Mutating a nanobody against the CRISPR-associated protein CasE

The target is the type I-E CRISPR-associated protein Cas6/Cse3/CasE from an unclassified Chromohalobacter, possibly a single domain of it. The site lies mostly on strands, with adjoining loops and the end of the chain.

Target sequence: MIVHYHEAAVVCHPGNPAGKLPTLEDHHKTAWQLFSGGDDYPGQARPFIFRAEPLGNNQCLFLVRSAEPFENARPCQLVLEEGAELALEWVMVPTVSTRLGPQGERLPRSRRVVAPQERWREVAQARIERHGFRVQEDTLKALPLGQVKHHRHRAGQAELMMGSAKLVVSNPLSAASAWLDGVAKMRAYGMGMLCRVR

Starting nanobody: QVQLQESGGGLVQAGGSLRLSCAASGSISDFSLNDWDRQAPGKQRELVATILSSGMTAYADSVKGRFTISRDNAKNTVYLQMNSLKPEDTAVYYCNARDRLHRYLDNGYWGQGTQVTVSS

Predicted starting complex, target first:
């Protein structure tokens, strides 16, 4: 199976005053500007995924991927055959669902919490293996990347990790969807884009 | 371990060109990206250009259309072609080799730098 897509790499200062750290909201807004030159609309489906890599001095490298062509994007392809081997990495939040409250009480609805760090490899493996991949034994790494603010003027931070593994394609169609749509939560904020390690 | 050595800097008049080279002693192709950064006196170091293992490139806005990064994996060398130079391009230029993870951890291999001076 061949996945056709478009990808751009852009160095920029993500939509914030010089000298301040970008928030996830800044990354979200910047990615929309790079893709279409405009802001998102409420309820609009996002036709791209992205990753914002910090460079220091409030510069970021944005990688933007879409099935659709866009400005400064190069046409690309990925061959996905069952049994094909790929070394991939992705940034995600290491959260799980629980029905337990902070004091151990049973809640009526699930909530998302950051998993204990000893479980991060398990969380990363479970997320990637939902998407038509299988981790080659003992190659998975889950590395902490620290915290980032969601918004400049509101409370809230996201805990970030990088998952990295040698993978075997177990379902080419699911793997292709993951390549274009990303894995895990918070994809609107630059999480879950699968990138080749080298 | 990789050691990096920049060369090709010097003094040039505005509008001129220079070509910087970054020679590596180890396998530079083992890294997911290579960067050129610069630091002017009294300013923070900034990324100028990056090349990914895929061959995809990106540039700071201040140099787009004037500078070109390239890589020759057979020679373990990264280049920065600098055209239409301006006095504000005056800086020490550094090359780097690293993985994306190393950017998050501010790790990687850096050269000693090469001075570029652009006179008016």
């Amino acid at each position: 199976m061949i996945v056709h897509y478009h990808e751009a790499a852009v160095v920029c200062h993500p939509g914030n005053p010089a000298g301040k750290l970008p928030t996830l909201e800044d990354h979200h807004k910047t990615a929309w500007q790079l893709f279409s030159g405009g802001d998102d609309y409420p309820g609009q489906a996002r036709p791209f995924i992205f990753r914002a890599e910090p460079l220091g001095n409030n510069q970021c490298l944005f990688l933007v991927r879409s099935a659709e062509p866009f400005e400064n994007a190069r046409p690309c392809q990925l061959v996905l055959e069952e049994g094909a081997e790929l070394a991939l990495e992705w940034v995600m939040v290491p959260t799980v669902s629980t029905r337990l409250g902070p004091q151990g009480e049973r809640l009526p609805r699930s909530r998302r919490v950051v998993a204990p760090q000893e479980r991060w490899r398990e969380v990363a493996q479970a997320r990637i293996e939902r998407h038509g991949f299988r981790v080659q034994e003992d190659t998975l790494k889950a590395l902490p990347l620290g915290q980032v603010k969601h918004h400049r003027h509101r409370a809230g931070q996201a805990e970030l990790m990088m998952g990295s593994a040698k993978l075997v394609v177990s379902n080419p169609l699911s793997a292709a969807s993951a390549w274009l749509d990303g894995v895990a939560k918070m994809r609107a904020y630059g999480m879950g884009m699968l990138c080749r390690v080298r | 371990q990789v050691q990096l050595q920049e060369s090709g800097g010097g003094l040039v008049q505005a509008g001129g060109s220079l070509r910087l080279s970054c020679a590596a002693s180890g396998s530079i192709s083992d890294f997911s990206l290579n960067d050129w950064d610069r630091q002017a006196p009294g300013k923070q170091r900034e990324l100028v250009a990056t090349i990914l293992s895929s061959g995809m490139t990106a540039y700071a806005d201040s140099v787009k259309g004037r500078f070109t990064i390239s890589r020759d994996n057979a020679k373990n060398t990264v280049y920065l072609q600098m055209n239409s130079l301006k006095p504000e391009d005056t800086a020490v230029y550094y090359c780097n080799a690293r993985d994306r993870l190393h950017r998050y951890l501010d790790n990687g291999y850096w050269g000693q730098g090469t001075q570029v001076t652009v006179s008016s």

Both chains are numbered sequentially, without an antibody scheme, and all mutations are in the binder. Every structure and binding effect here, however reasonable it looks, is computed rather than measured. Each trial builds on, and is compared with, the best design so far.

1. Problem: How does the starting design fare with M56R/A58G/Y104K? Solution: It ranks far worse, with no reliable pose. In CDR2, M56 originally lies against target E7, A8, A9 and R74, and A58 against target A9 and V10. In CDR3, Y104 covers target E53, P54, L145 and M162. Trading nonpolar surface for charges and a glycine may undo this packing, but the effects cannot be separated.

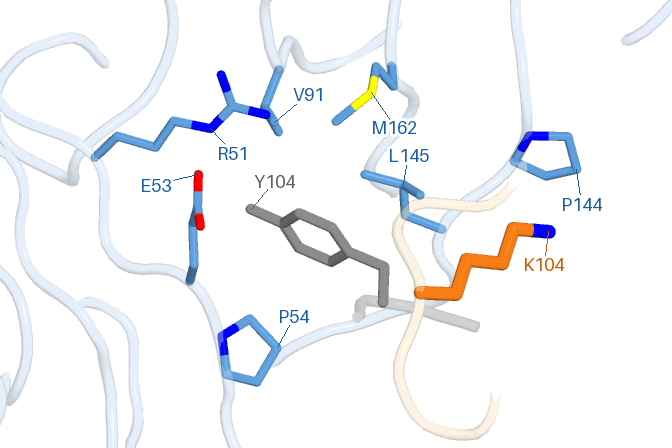
Y104K overlaid on the earlier pose near target E53, L145 and M162, with the old side chain gray, the new orange and target residues blue. Throughout, dashed lines are the polar contacts of just the one model drawn; the description keeps to bonds found in a majority of the models.

2. Problem: What does A58V do alone? Solution: By the model, the variant is far less likely to bind. No dependable pose emerges, suggesting that alanine's place against target A9 and V10 has no room for a branched side chain.

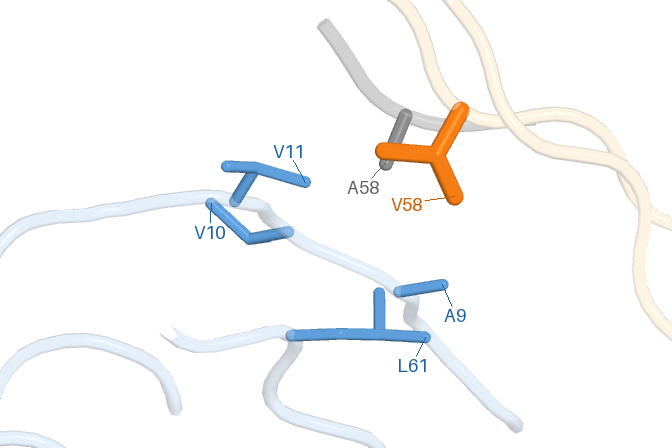
A58V beside target A9, V10, V11 and L61.

3. Problem: What follows from H102T in CDR3? Solution: The design ranks better, and the mutation is kept. Histidine has no consistent contact, whereas threonine rests on target L143, perhaps helped by its compact shape and methyl group. Binder L101 moves from that leucine to target K141, while binder L52 and R100 gain contacts with target R198.

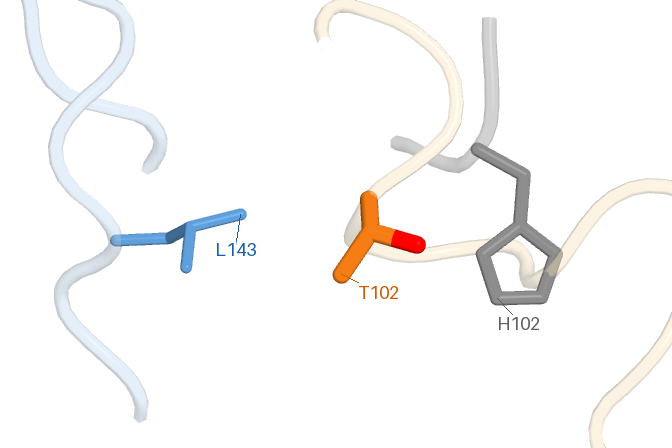
H102T beside target L143.

4. Problem: How does M56S affect the H102T design? Solution: The ranking is far worse. Serine and the binder's G55 backbone hydrogen-bond to target R74, but methionine's packing along target E7, A8 and A9 disappears. In this setting, the new bonds apparently fail to compensate.

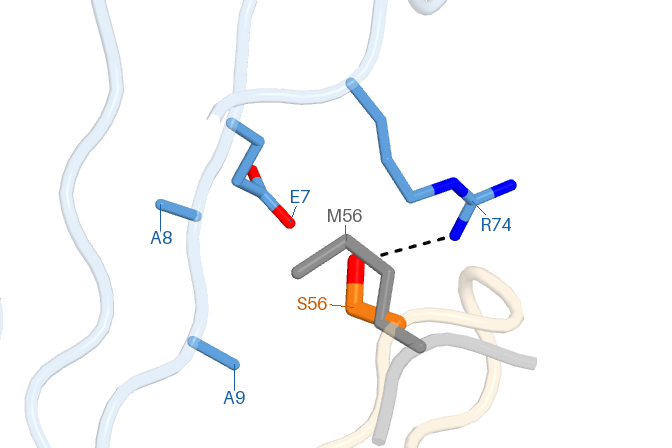
M56S with target E7, A8, A9 and R74.

5. Problem: What about S32T/S53G/Y59L? Solution: The model makes binding far less likely. In CDR1, S32 sits against target R198, which threonine only grazes. Positions 53 and 59 have marginal contacts before and after. Binder R100 loses its hydrogen bond to the target R198 backbone, though these modest changes hardly explain so large a drop.

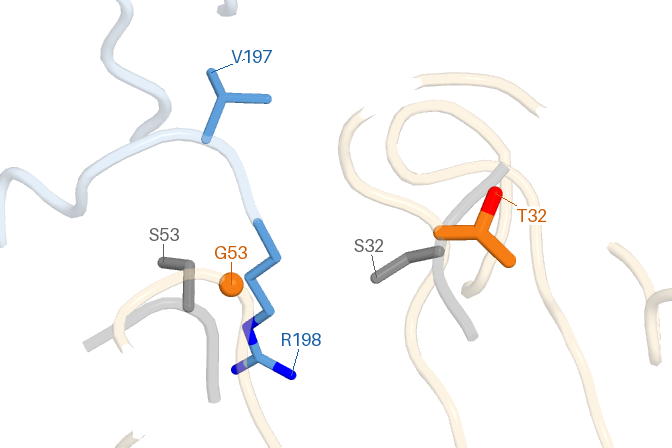
S53G and S32T near target V197 and R198.

6. Problem: Where does M56W/L101S/Y104Q lead? Solution: It ranks far worse and cannot be placed with confidence. Tryptophan may crowd methionine's spot by target A9 and R74. The polar replacements also remove the leucine that meets target K141 and the ring that covers target V91, L145 and M162. Any of these could matter.

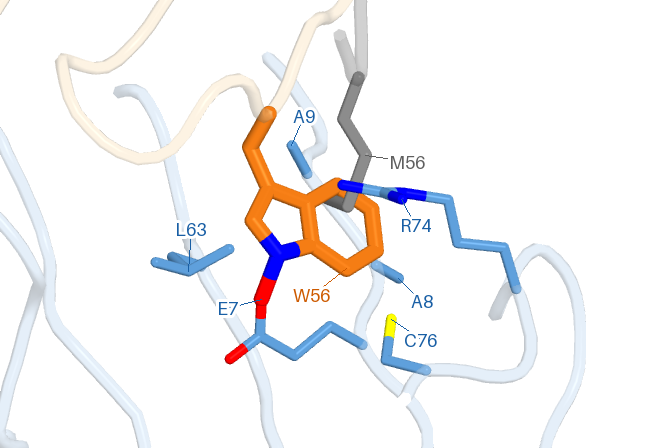
M56W among target E7, A9, L63 and R74.

7. Problem: What is the effect of L52I/S53D/L101H? Solution: Binding is far less likely, by the model. I52 keeps leucine's contact with target L63 but not R198. D53, previously peripheral, meets target V197 and hydrogen-bonds to the R198 backbone, as binder R100 loses that bond. Position 101 moves from target K141 to L143, which binder T102 leaves. The new contacts may simply displace useful ones.

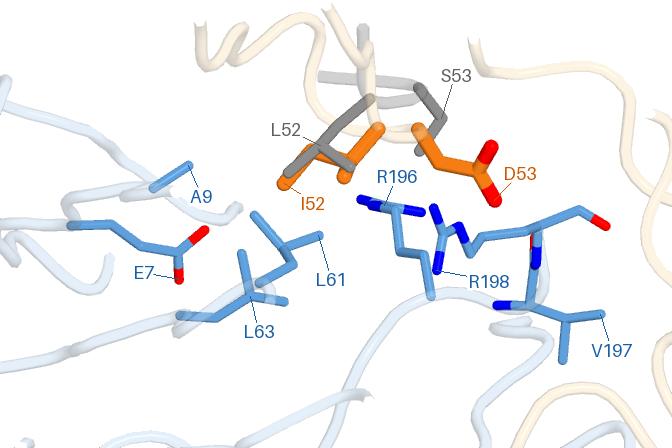
S53D and L52I near target L63, V197 and R198.

8. Problem: How does L105K compare? Solution: It ranks worse. This CDR3 leucine leans on target L145, while lysine finds no lasting partner. Binder R100 also leaves target R198 and approaches the like-charged target K141, so added positive charge may unsettle the loop.

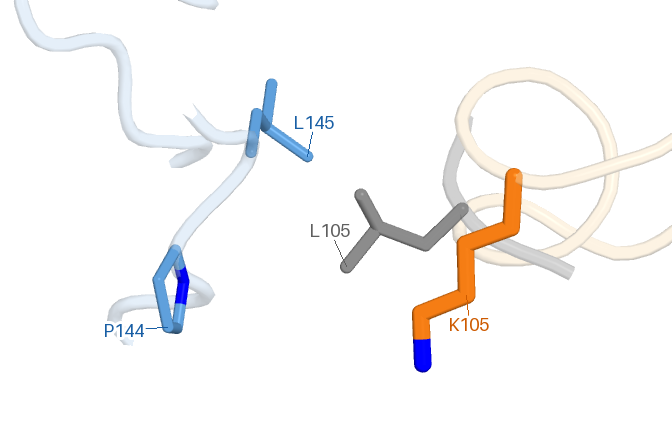
L105K near target P144 and L145.

9. Problem: What happens with T50S/R98H/L105R? Solution: A far worse ranking results, without a trustworthy pose. T50 only brushes target V11, L61 and R198, and R98 only brushes target L55. Arginine puts another charge where leucine meets target L145, echoing trial 8, but its share of the loss is unknown.

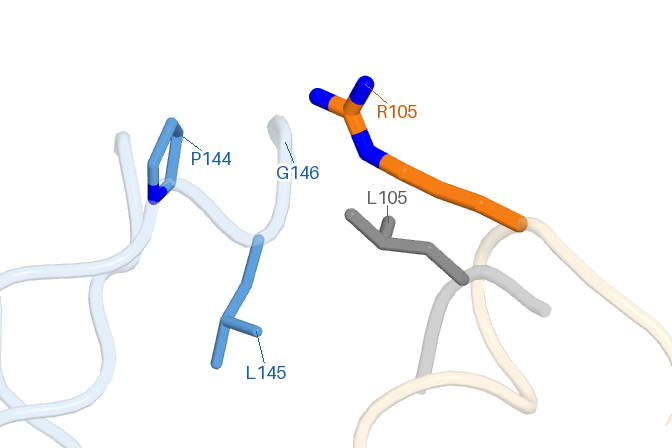
L105R near target P144, L145 and G146.

10. Problem: How does T50I/Y59V/R103P turn out? Solution: The model finds it less likely to bind. I50 makes firmer contact with target L61, and position 59 still skims target V11. Proline, however, gives up R103's salt bridges to target E53 and E89 and makes no regular contact. Losing those pairs while stiffening CDR3 plausibly outweighs the added packing.

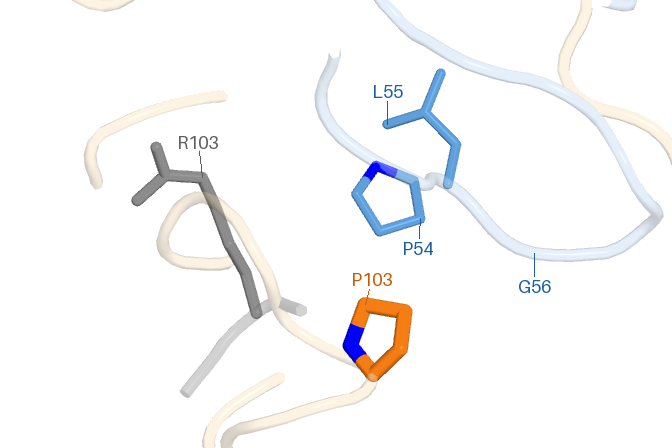
R103P near target P54, L55 and G56, with the old binder overlaid on the new pose.

11. Problem: What does S32E/Y59V/Y104I bring? Solution: It ranks worse. E32 adds a salt bridge to target R198, and V59 stays peripheral. I104 retains tyrosine's contacts with target E53, L145 and M162 but misses P54 and V91. That smaller footprint may contribute, as may binder R100's lost bond to the target R198 backbone.

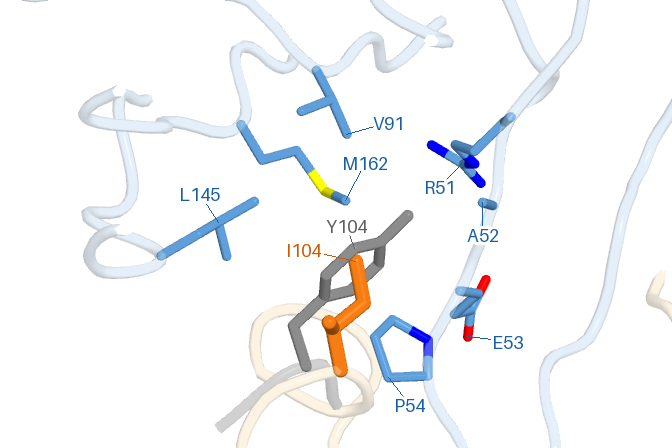
Y104I among target E53, P54, V91, L145 and M162.

12. Problem: How is S32A/Y59F/R103D judged? Solution: It is far less likely to bind, by the model, and has no convincing pose. Two hydroxyls go, from S32 against target R198 and Y59 near target V11. The charge reversal is the stronger suspect, since aspartate could repel R103's partners, target E53 and E89.

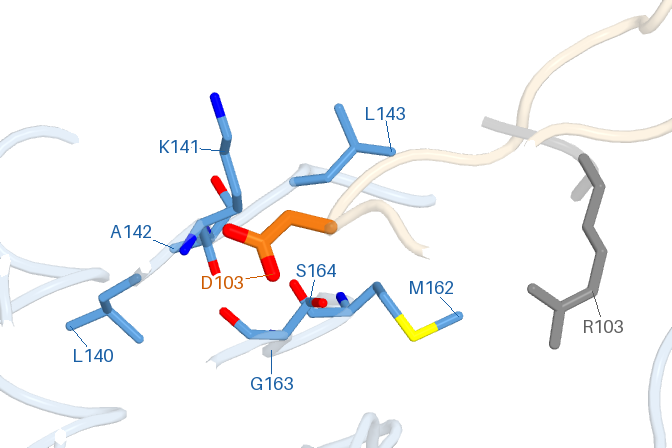
R103D overlaid on the earlier pose near target K141, L143 and M162.

13. Problem: What comes of N34Q/T50Q/Y59W? Solution: This variant ranks far worse, and its placement is uncertain. Each mutation enlarges a residue that only just reaches the target, N34 at target R198, T50 at V11, L61 and R198, and Y59 at V11. Crowding is possible, but such slight contacts identify no cause.

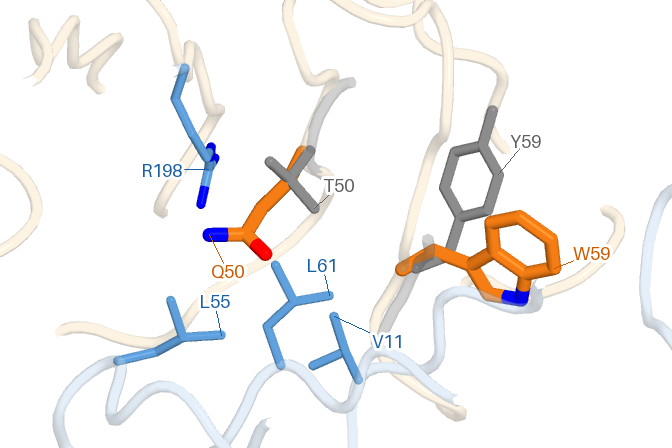
T50Q and Y59W overlaid on the earlier pose near target V11, L55, L61 and R198.

14. Problem: What does D30G/M56S/D99E do? Solution: The model rates it more likely to bind, and all three mutations carry forward. The pose shifts, and S56 again trades methionine's packing for a hydrogen bond to target R74. G30 newly grazes target R198, while position 99 still lacks a steady partner. Binder L101 gains a backbone bond to target E89, and binder R100 reaches target M162. Given trial 4, serine's value seems to depend on its companions or the altered pose.

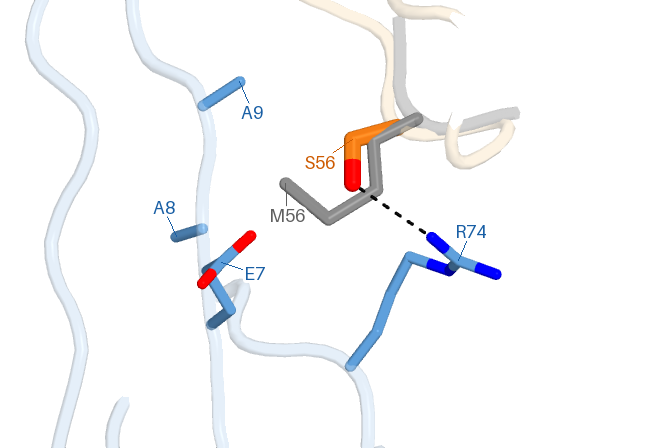
M56S with target E7, A8, A9 and R74.

15. Problem: How does this new design respond to S32P/L52F/L105A? Solution: It ranks better and becomes the best design so far. F52 extends leucine's contact with target L63 to A9 and L61, a nonpolar patch suited to a broad ring. P32 settles on target R196, where serine only skims V197 and R198. Binder F31 gains target R198, and binder S54 bonds to target E7. A105 gives up target L143 and L145, so that packing is dispensable here. No mutation can be credited individually.

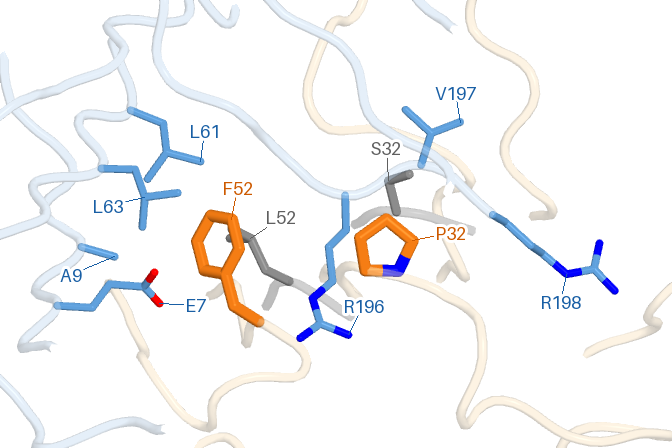
L52F and S32P with target A9, L61, L63 and R196.

16. Problem: What difference does E99P make? Solution: By the model, binding becomes far less likely. E99 now holds target R198 through packing, a salt bridge and a bond between backbones. Proline, lacking both the charge and a backbone NH, keeps none of these. Binder Y104 also loses target L143 and P144, suggesting a wider disturbance of CDR3.

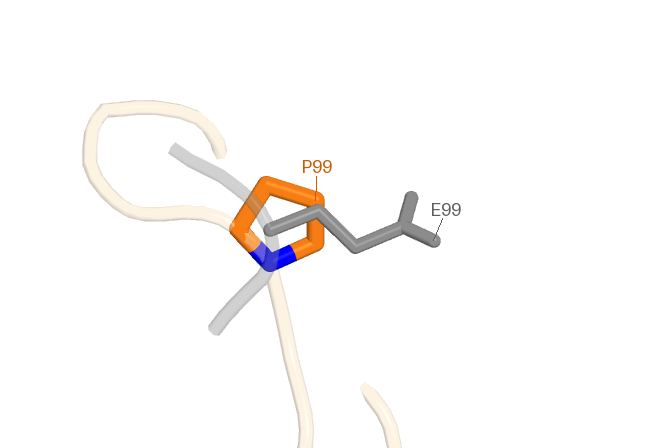
E99P, with the old binder overlaid on the new pose and no target residue near enough to draw.

17. Problem: What is the result of F31E/S56E/A58F? Solution: It ranks far worse, with no credible pose. E31 removes the ring lying on target R198, and E56 puts an acid where serine now bonds to the acidic target E7. F58 probably crowds target A9 and V10, consistent with trial 2, though these effects are not isolated.

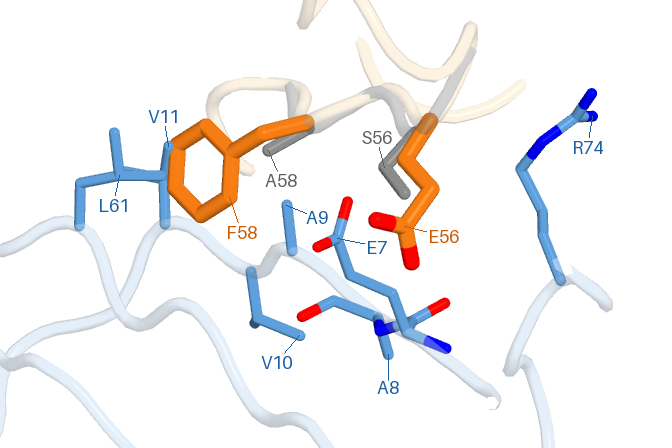
A58F and S56E overlaid on the earlier pose near target E7, A9, V10 and R74.

The best design overall comes from trial 15 and carries D30G/S32P/L52F/M56S/D99E/H102T/L105A. It ranks far better than the start, with a confidently predicted interface.

Final nanobody: QVQLQESGGGLVQAGGSLRLSCAASGSISGFPLNDWDRQAPGKQRELVATIFSSGSTAYADSVKGRFTISRDNAKNTVYLQMNSLKPEDTAVYYCNARERLTRYADNGYWGQGTQVTVSS

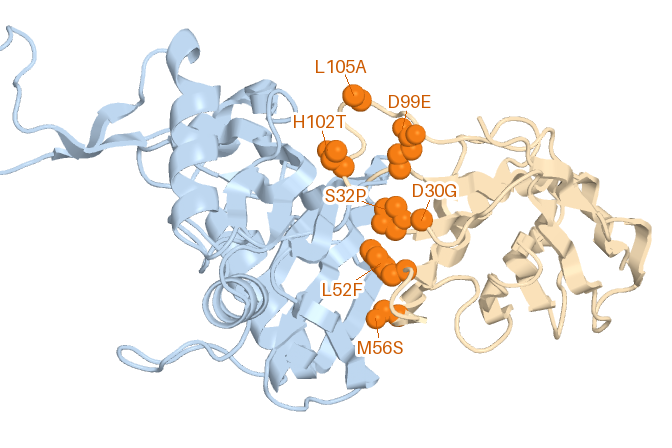
The final complex, with the target pale blue, the binder pale orange and side chains that differ from the start as orange spheres.

Against this target, the predictions favor a close-fitting CDR2: alanine at binder position 58 against target A9 and V10, an aromatic at 52 over target L61 and L63, and, in the final pose, small hydroxyl groups at 54 and 56 for target E7. At the target's chain end, they favor an acid with a free backbone NH at binder 99 for target R198, with F31 and P32 packing nearby. In CDR3, binder R100 pairs with target E89, compact T102 meets target E89 and M162, R103 contacts target E53 and L55, and Y104 covers target L143 and L145.

The predictions discourage extra bulk at binder 58, proline at 99 and positive charge at 105. They also weigh against replacing R103 or Y104, though that evidence comes only from combined mutations. As position 56 shows, a side chain's modelled value can depend on the rest of the design.